Target, a helix-turn-helix DNA binding domain protein from an unclassified Sourvirus: MTRQSYVEGQGELLRARRNYMGLDPVDLAELLGFNADSGAQHVKKIERNQKDCPEAVFTRVAELTRAFDVIVDDLIEDWETNGAPEVMPIVRGCDPLYRAAAGRAAVEYGNITPIIVGGDQPQTARKAG

Starting design, a 63-residue minibinder: MKLEDFIDPEEERELAENHPEPAALLESFVASYRGSTSPSVEAFVRSVVEGYLEEFLGSRRRR

Predicted structure:
Amino acid sequence: MTRQSYVEGQGELLRARRNYMGLDPVDLAELLGFNADSGAQHVKKIERNQKDCPEAVFTRVAELTRAFDVIVDDLIEDWETNGAPEVMPIVRGCDPLYRAAAGRAAVEYGNITPIIVGGDQPQTARKAG
Amino acid sequence: MKLEDFIDPEEERELAENHPEPAALLESFVASYRGSTSPSVEAFVRSVVEGYLEEFLGSRRRR
């Protein structure tokens, strides 16, 4: 009876932790090692309680939340001690946890401008008309 | 820390030759952490550098 490998009914808490970290379902799926093609949908089903959450996944998300907080705190402390960059690159290929934590830290610290980095022709895209 | 701590000279040259504006931005970004000794900050910077290389140089980085 109590030997379940799954956690029942905890999808809303999982979603709250994901939202706290500022991760979308694709990002969380990547951090959990889910299949790239279907992982985001799998995350969504768990969050809606349409699938039970494996206990290991539930535990891992709690661990990610703690790691997120540490990264945010460490970045802010480093910036306060050593000076902050004026510009923060937002890079798609960056680890999603670090990207999300850096975004949080930049907002909390202030005076840091995010810049989206990708592709070779961003300026011509604005002309698209 | 310095950009050279995270990429080899050939990667740095290829980035600078083919994507000079992103390369300059990355170099400046990494240089802003010159005095840092925090492992979490180094991991963050490494993640950004690796993301740049994947975005602009693709899978050629595999070693």

The site on the target centred on a hydrophobic surface formed by Leu75, Met88, Tyr98 and Ala102. On one side lay Trp79, Pro85 and the acidic helix residues Asp74 and Asp78. On the other were the strand residues Pro89 and Ile115 and the loop stretches Val91 to Asp95 and Val117 to Gly119. The binder met this site with its second and third helices and the loop between them.

All structures and outcomes here were computational predictions, assessed at the interface, and none was measured. Each mutant was made from, and compared with, the best design so far, called the parent.

F44E caused a large predicted loss of affinity. In the parent, Phe44 projected from the binder's third helix and rested against target Leu75, Met88, Tyr98 and Ala102. With glutamate there, the binder could not be placed reliably on the target. Burying a carboxylate among these largely nonpolar side chains probably meant stripping it of water without offering it a charged partner.

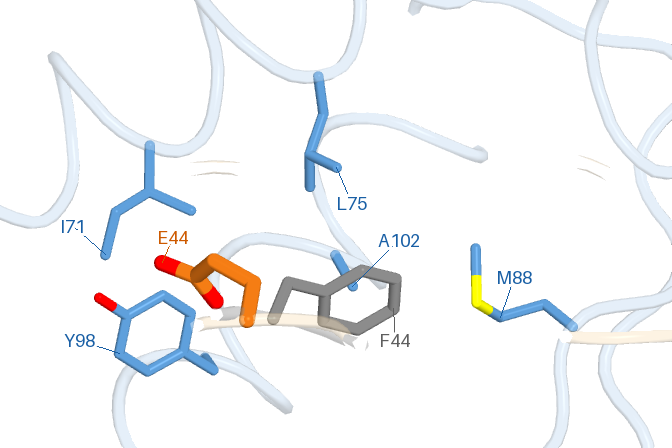
F44E laid onto the parent's pose, with the old side chain gray, the new one orange, and target Ile71, Leu75, Met88, Tyr98 and Ala102 blue. Dashes in these pictures mark polar contacts in a single prediction; a bond that most other predictions lack is treated as absent in the text.

With G51T, predicted affinity fell. Gly51, further along the binder's third helix, had only grazed target Val91, Gly93 and Cys94, and the mutant had no dependable binding mode. Glycine lets a helix approach another chain closely, so the branched threonine may have crowded this target loop.

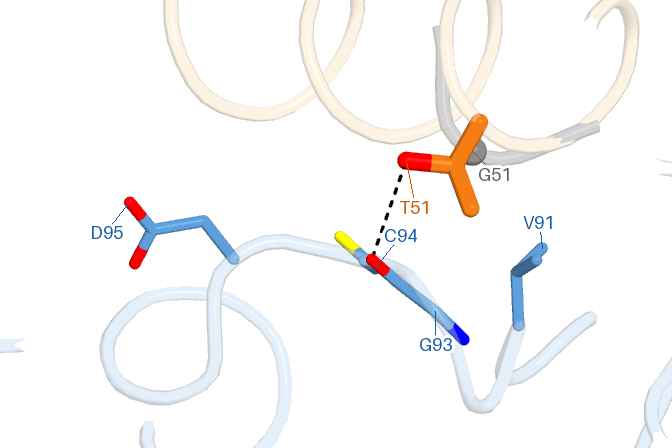
G51T beside target Val91, Gly93, Cys94 and Asp95.

Y33W was expected to reduce affinity. Tyr33, on the binder's second helix, had hydrogen-bonded to target Trp79 and leaned on Pro85. Tryptophan gave up both interactions and lay against target Leu75, Asp78 and Trp79 instead. The bulkier ring system apparently needed a different position, where its new contacts did not repay the loss.

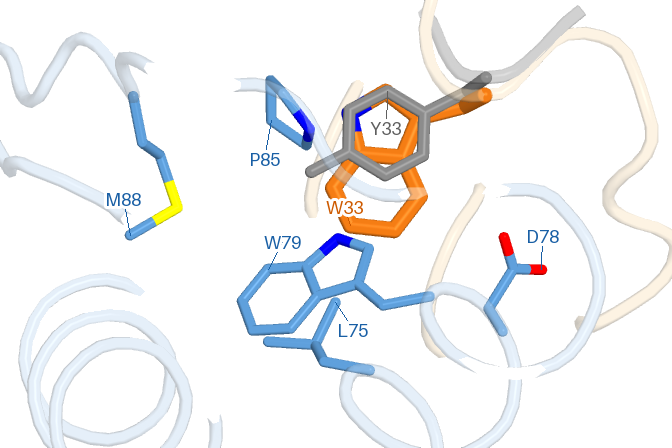
Y33W among target Leu75, Asp78, Trp79, Pro85 and Met88.

S38T+S47D+V48I left predicted affinity about the same. In the binder's loop, Thr38 packed against target Asp74, which serine had only brushed. On the third helix, Asp47 kept serine's hydrogen bond to the backbone of target Asp95 and added packing against Cys94 and Asp95, while Ile48 met target Pro89 and Val91 more fully than valine had. Further contacts appeared elsewhere, including binder Leu25 with target Val87. The extra packing brought no evident net benefit, and the parent was retained.

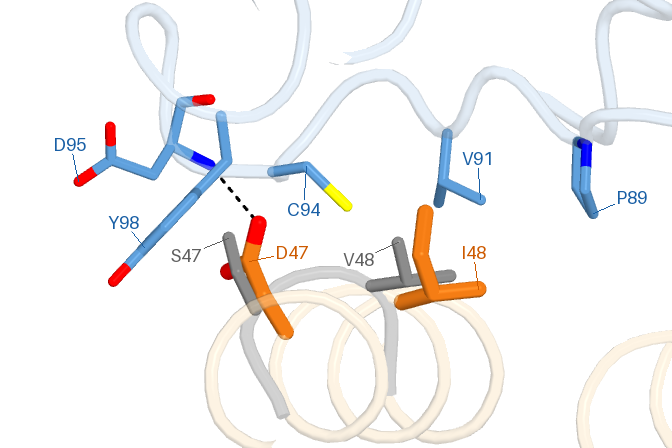
S47D and V48I with target Pro89, Val91, Cys94, Asp95 and Tyr98.

For E21T+S36Y+F44M, predicted affinity fell sharply, and no trustworthy complex emerged. In the parent, Glu21 on the second helix had no consistent target contact, Ser36 in the loop hydrogen-bonded to target Asp78, and Phe44 covered the hydrophobic centre. Losing the hydrogen bond or disturbing the central packing could each have hurt, but this mutant did not separate the three substitutions.

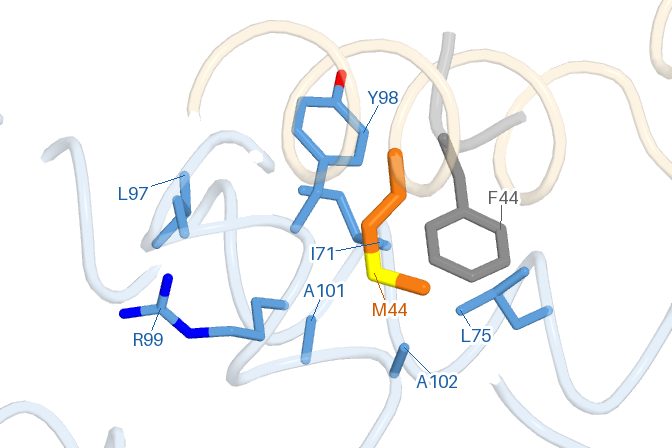
F44M laid onto the parent's pose, near target Ile71, Leu75, Tyr98 and Ala102.

G51K was expected to reduce affinity greatly. Where the binder's glycine had skimmed target Val91, Gly93 and Cys94, lysine left the binding mode unresolved. Together with the threonine result, this suggested that there was little room between helix and loop, and that a long, charged side chain was especially hard to accommodate.

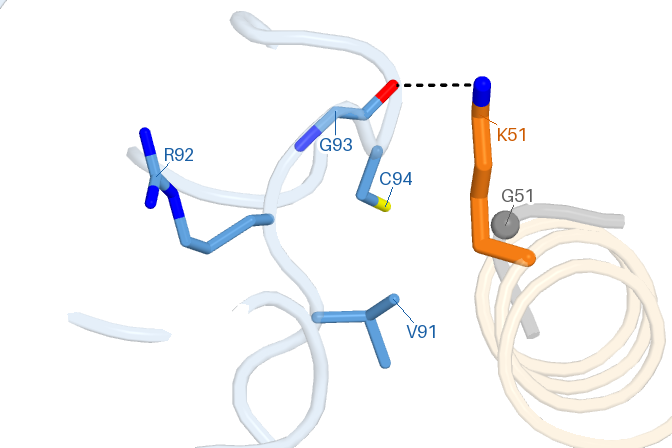
G51K next to target Val91, Arg92, Gly93 and Cys94.

F56T made no appreciable difference to predicted affinity and was not kept. Phe56, late in the binder's third helix, had rested on target Val117, whereas threonine found no lasting partner. Other contacts shifted: binder Tyr52 traded target Pro89 for Gly118, binder Tyr33 traded packing against target Pro85 for Trp79, and binder Phe29 lost target Met88. The ring at position 56 seemed dispensable, perhaps because it lay at the rim of the interface.

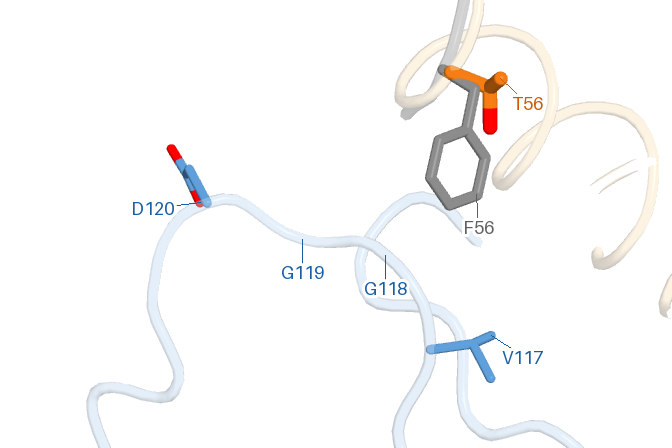
F56T alongside target Val117, Gly118, Gly119 and Asp120.

S38Y brought a large predicted loss. Ser38 in the binder's loop had made only glancing contact with target Asp74, and the tyrosine mutant could not be positioned with confidence. Since threonine had been tolerated here as part of a triple mutant, the much greater bulk of the ring was the likely problem.

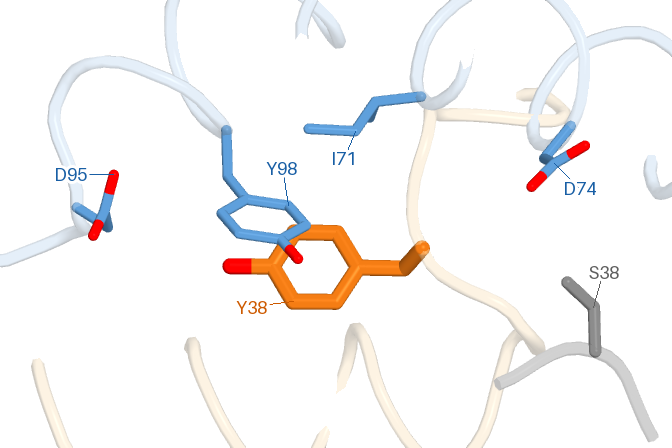
S38Y laid onto the parent's pose, with target Ile71, Asp74, Asp95 and Tyr98.

V41K lowered predicted affinity. Val41, near the start of the binder's third helix, had sat against target Leu75 and Asp78. Lysine could in principle pair with the nearby target aspartates, but no reliable complex was obtained to support that. Its length and charge may have suited the space beside target Leu75 poorly.

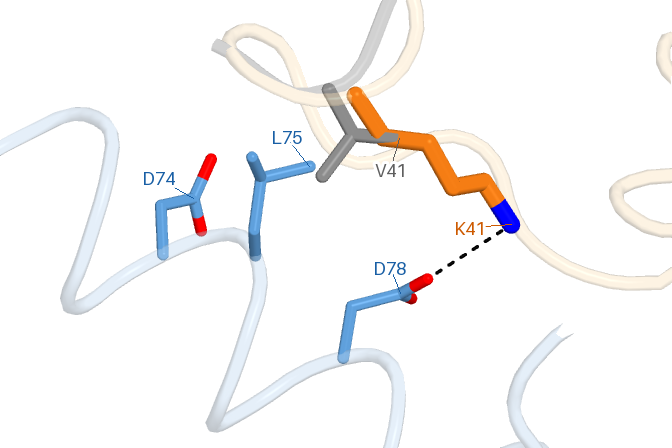
V41K facing target Asp74, Leu75 and Asp78.

S40A gave a predicted loss of affinity. Ser40, on the binder's third helix, had both touched target Asp74 and hydrogen-bonded to it. Alanine preserved the packing but not the bond. Because the two side chains differ only by a hydroxyl, a good donor to a carboxylate, the result pointed to that hydrogen bond as a useful part of the interface.

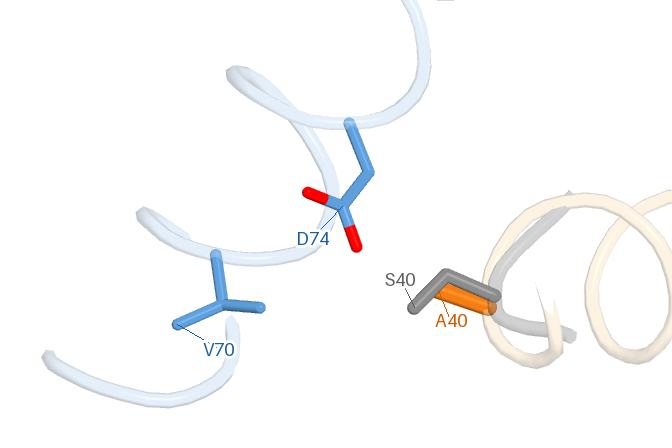
S40A with target Val70 and Asp74.

With S59R, predicted affinity rose, and this mutant became the parent. Position 59 lay in the binder's C-terminal tail, where neither serine nor arginine held a persistent target contact. Elsewhere, binder Leu25 gained packing against target Val87 and Pro89, while binder Tyr52 lost target Val91. The effect may have been indirect, since contacts at the substituted position did not explain it.

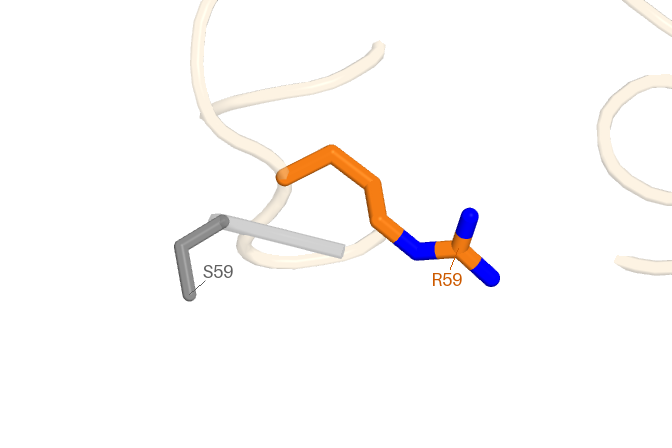
S59R, with no target residue near enough to be drawn.

F29R, made on the new Arg59 parent, led to a steep fall in predicted affinity. Phe29 on the binder's second helix had spanned target Pro85, Met88 and Pro89, and the arginine mutant had no convincing bound arrangement. Proline rings and methionine make good partners for an aromatic face, and they probably offered little to a charged guanidinium group.

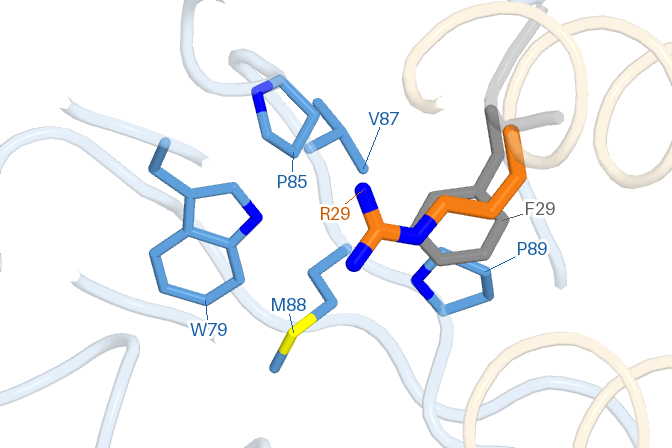
F29R near target Trp79, Pro85, Val87, Met88 and Pro89.

S47F was expected to reduce affinity. In this parent, binder Ser47 touched target Cys94 and hydrogen-bonded to the backbone of Asp95. Phenylalanine spread over target Cys94, Asp95 and Tyr98, but the bond was gone. Aspartate had kept that bond in the earlier neutral triple mutant, so a polar link to the target backbone seemed more valuable here than added surface.

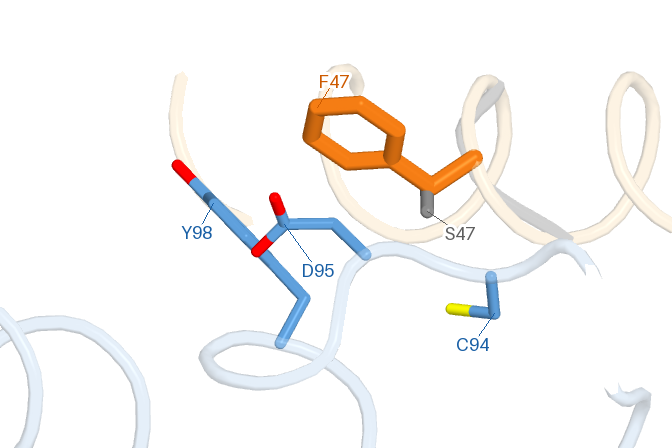
S47F beside target Cys94, Asp95 and Tyr98.

F44E, now in the Arg59 background, again produced a large predicted loss. This time a complex could be modelled. Binder Glu44 still reached target Leu75 and Tyr98, but lacked phenylalanine's contacts with Met88 and Ala102. Incomplete filling of the hydrophobic centre thus probably added to the cost of burying a charge.

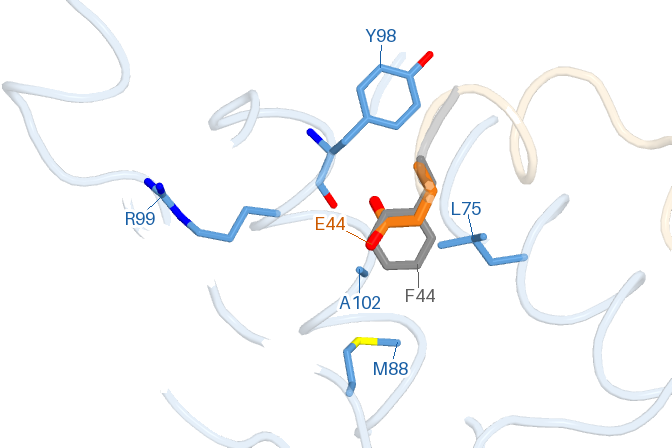
F44E among target Leu75, Met88, Tyr98, Arg99 and Ala102.

After Y52E, predicted affinity fell. Tyr52 on the binder's third helix had lain across target Pro89 and Val117, whereas glutamate scarcely reached Val91 and Val117. Binder Tyr33 picked up packing against target Trp79, which did not make up the difference. As at position 29, a charged side chain appeared to be a poor replacement for a ring on nonpolar surface.

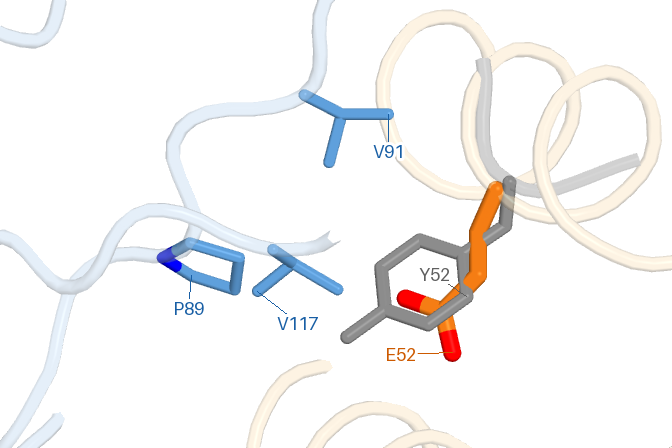
Y52E with target Pro89, Val91 and Val117.

V41A was expected to enhance affinity and was carried forward with S59R. Alanine only brushed target Leu75 and Asp78, against which valine had packed. However, binder Ser38 now met target Asp78, and binder Tyr52 regained target Val91. The smaller side chain may have let the binder settle more comfortably, a reading consistent with the loss seen for lysine. Alanine's greater preference for helices over valine could also have helped.

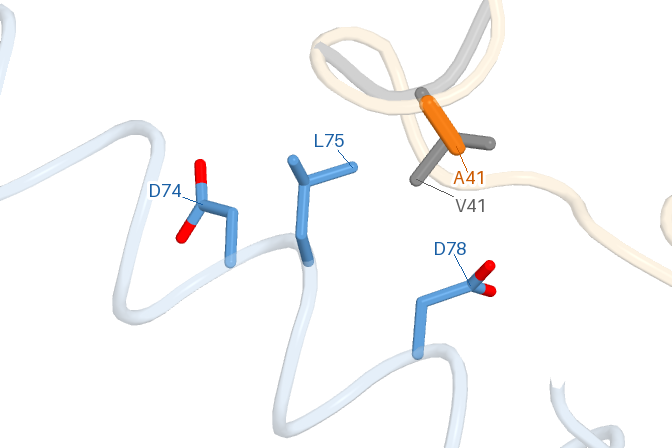
V41A opposite target Asp74, Leu75 and Asp78.

A23S+Y33F+G35N yielded a predicted gain, and all three substitutions passed into the parent. Binder Phe33 lost tyrosine's hydrogen bond to target Trp79 but packed against that residue and, unlike the earlier tryptophan, stayed on Pro85. Position 23 in the binder's second helix had no stable target contact before or after, and position 35 in its loop still only grazed target Asn82. The clearest local change was therefore at 33, although no single substitution could be credited. Binder Tyr52 also lost target Val91 again.

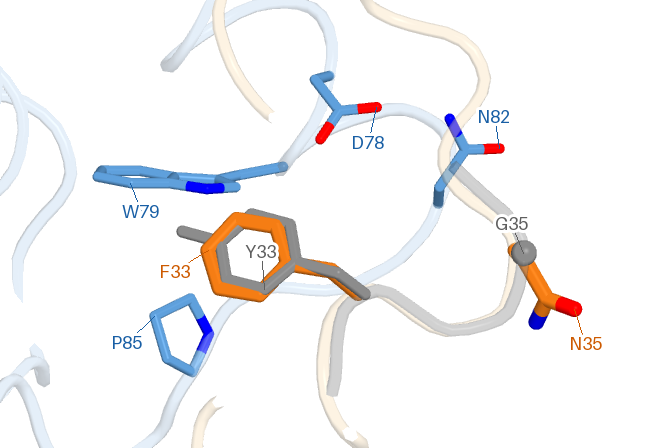
Y33F and G35N near target Asp78, Trp79, Asn82 and Pro85.

F44L left predicted affinity essentially unchanged, so the parent kept phenylalanine. Binder Leu44 reached the same target residues, Leu75, Met88, Tyr98 and Ala102, although binder Tyr52 slipped off target Pro89. Set against the glutamate mutants, this suggested that position 44 needed well-fitting hydrophobic bulk, which did not have to be aromatic.

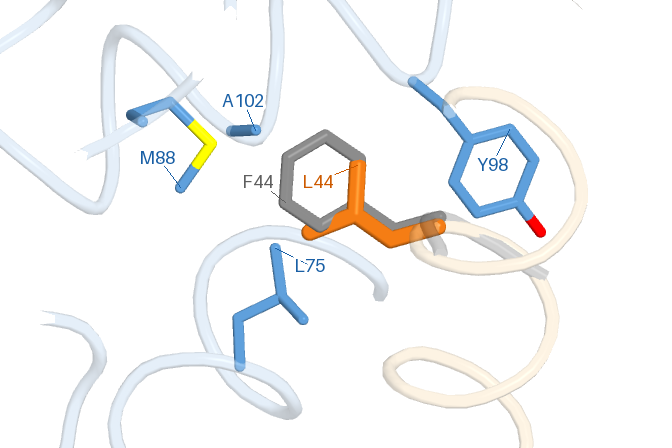
F44L among target Leu75, Met88, Tyr98 and Ala102.

The best design overall was A23S+Y33F+G35N+V41A+S59R. Its predicted affinity was far above that of the starting design, and its interface was modelled with confidence.

Final design: MKLEDFIDPEEERELAENHPEPSALLESFVASFRNSTSPSAEAFVRSVVEGYLEEFLGRRRRR

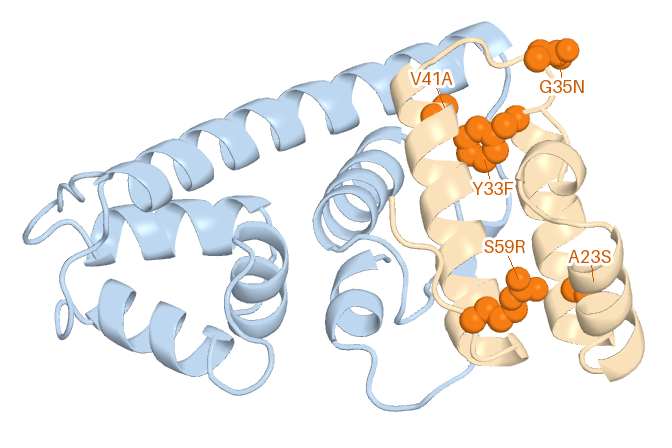
The whole final complex, with the target pale blue, the binder pale orange, and side chains that differ from the start as orange spheres.

Taken together, the predictions favored a binder that covered the target's nonpolar surface with large, uncharged side chains. These were phenylalanine or leucine at binder position 44 against target Leu75, Met88, Tyr98 and Ala102, binder Phe29 over target Pro85, Met88 and Pro89, and binder Tyr52 across target Pro89 and Val117. Binder Leu25, Phe33 and Val48 extended this surface in the final model, while the ring at 56 appeared optional. Around it, the predictions favored small hydrogen-bonding residues, namely binder Ser40 for target Asp74 and binder Ser47 for the backbone of target Asp95. Binder Ser36 made a similar bond to target Asp78 but was never varied alone.

Where the chains came close, the preferred binder residues were small: glycine at 51, alanine at 41, and serine or possibly threonine at 38. Arginine was favored at 59, though it had no steady partner. The changes to avoid, according to the predictions, were charge in place of the rings at 29, 44 and 52, added bulk at 33, 41 and 51, an aromatic ring at 38, and removal of the hydrogen bonds at 40 and 47.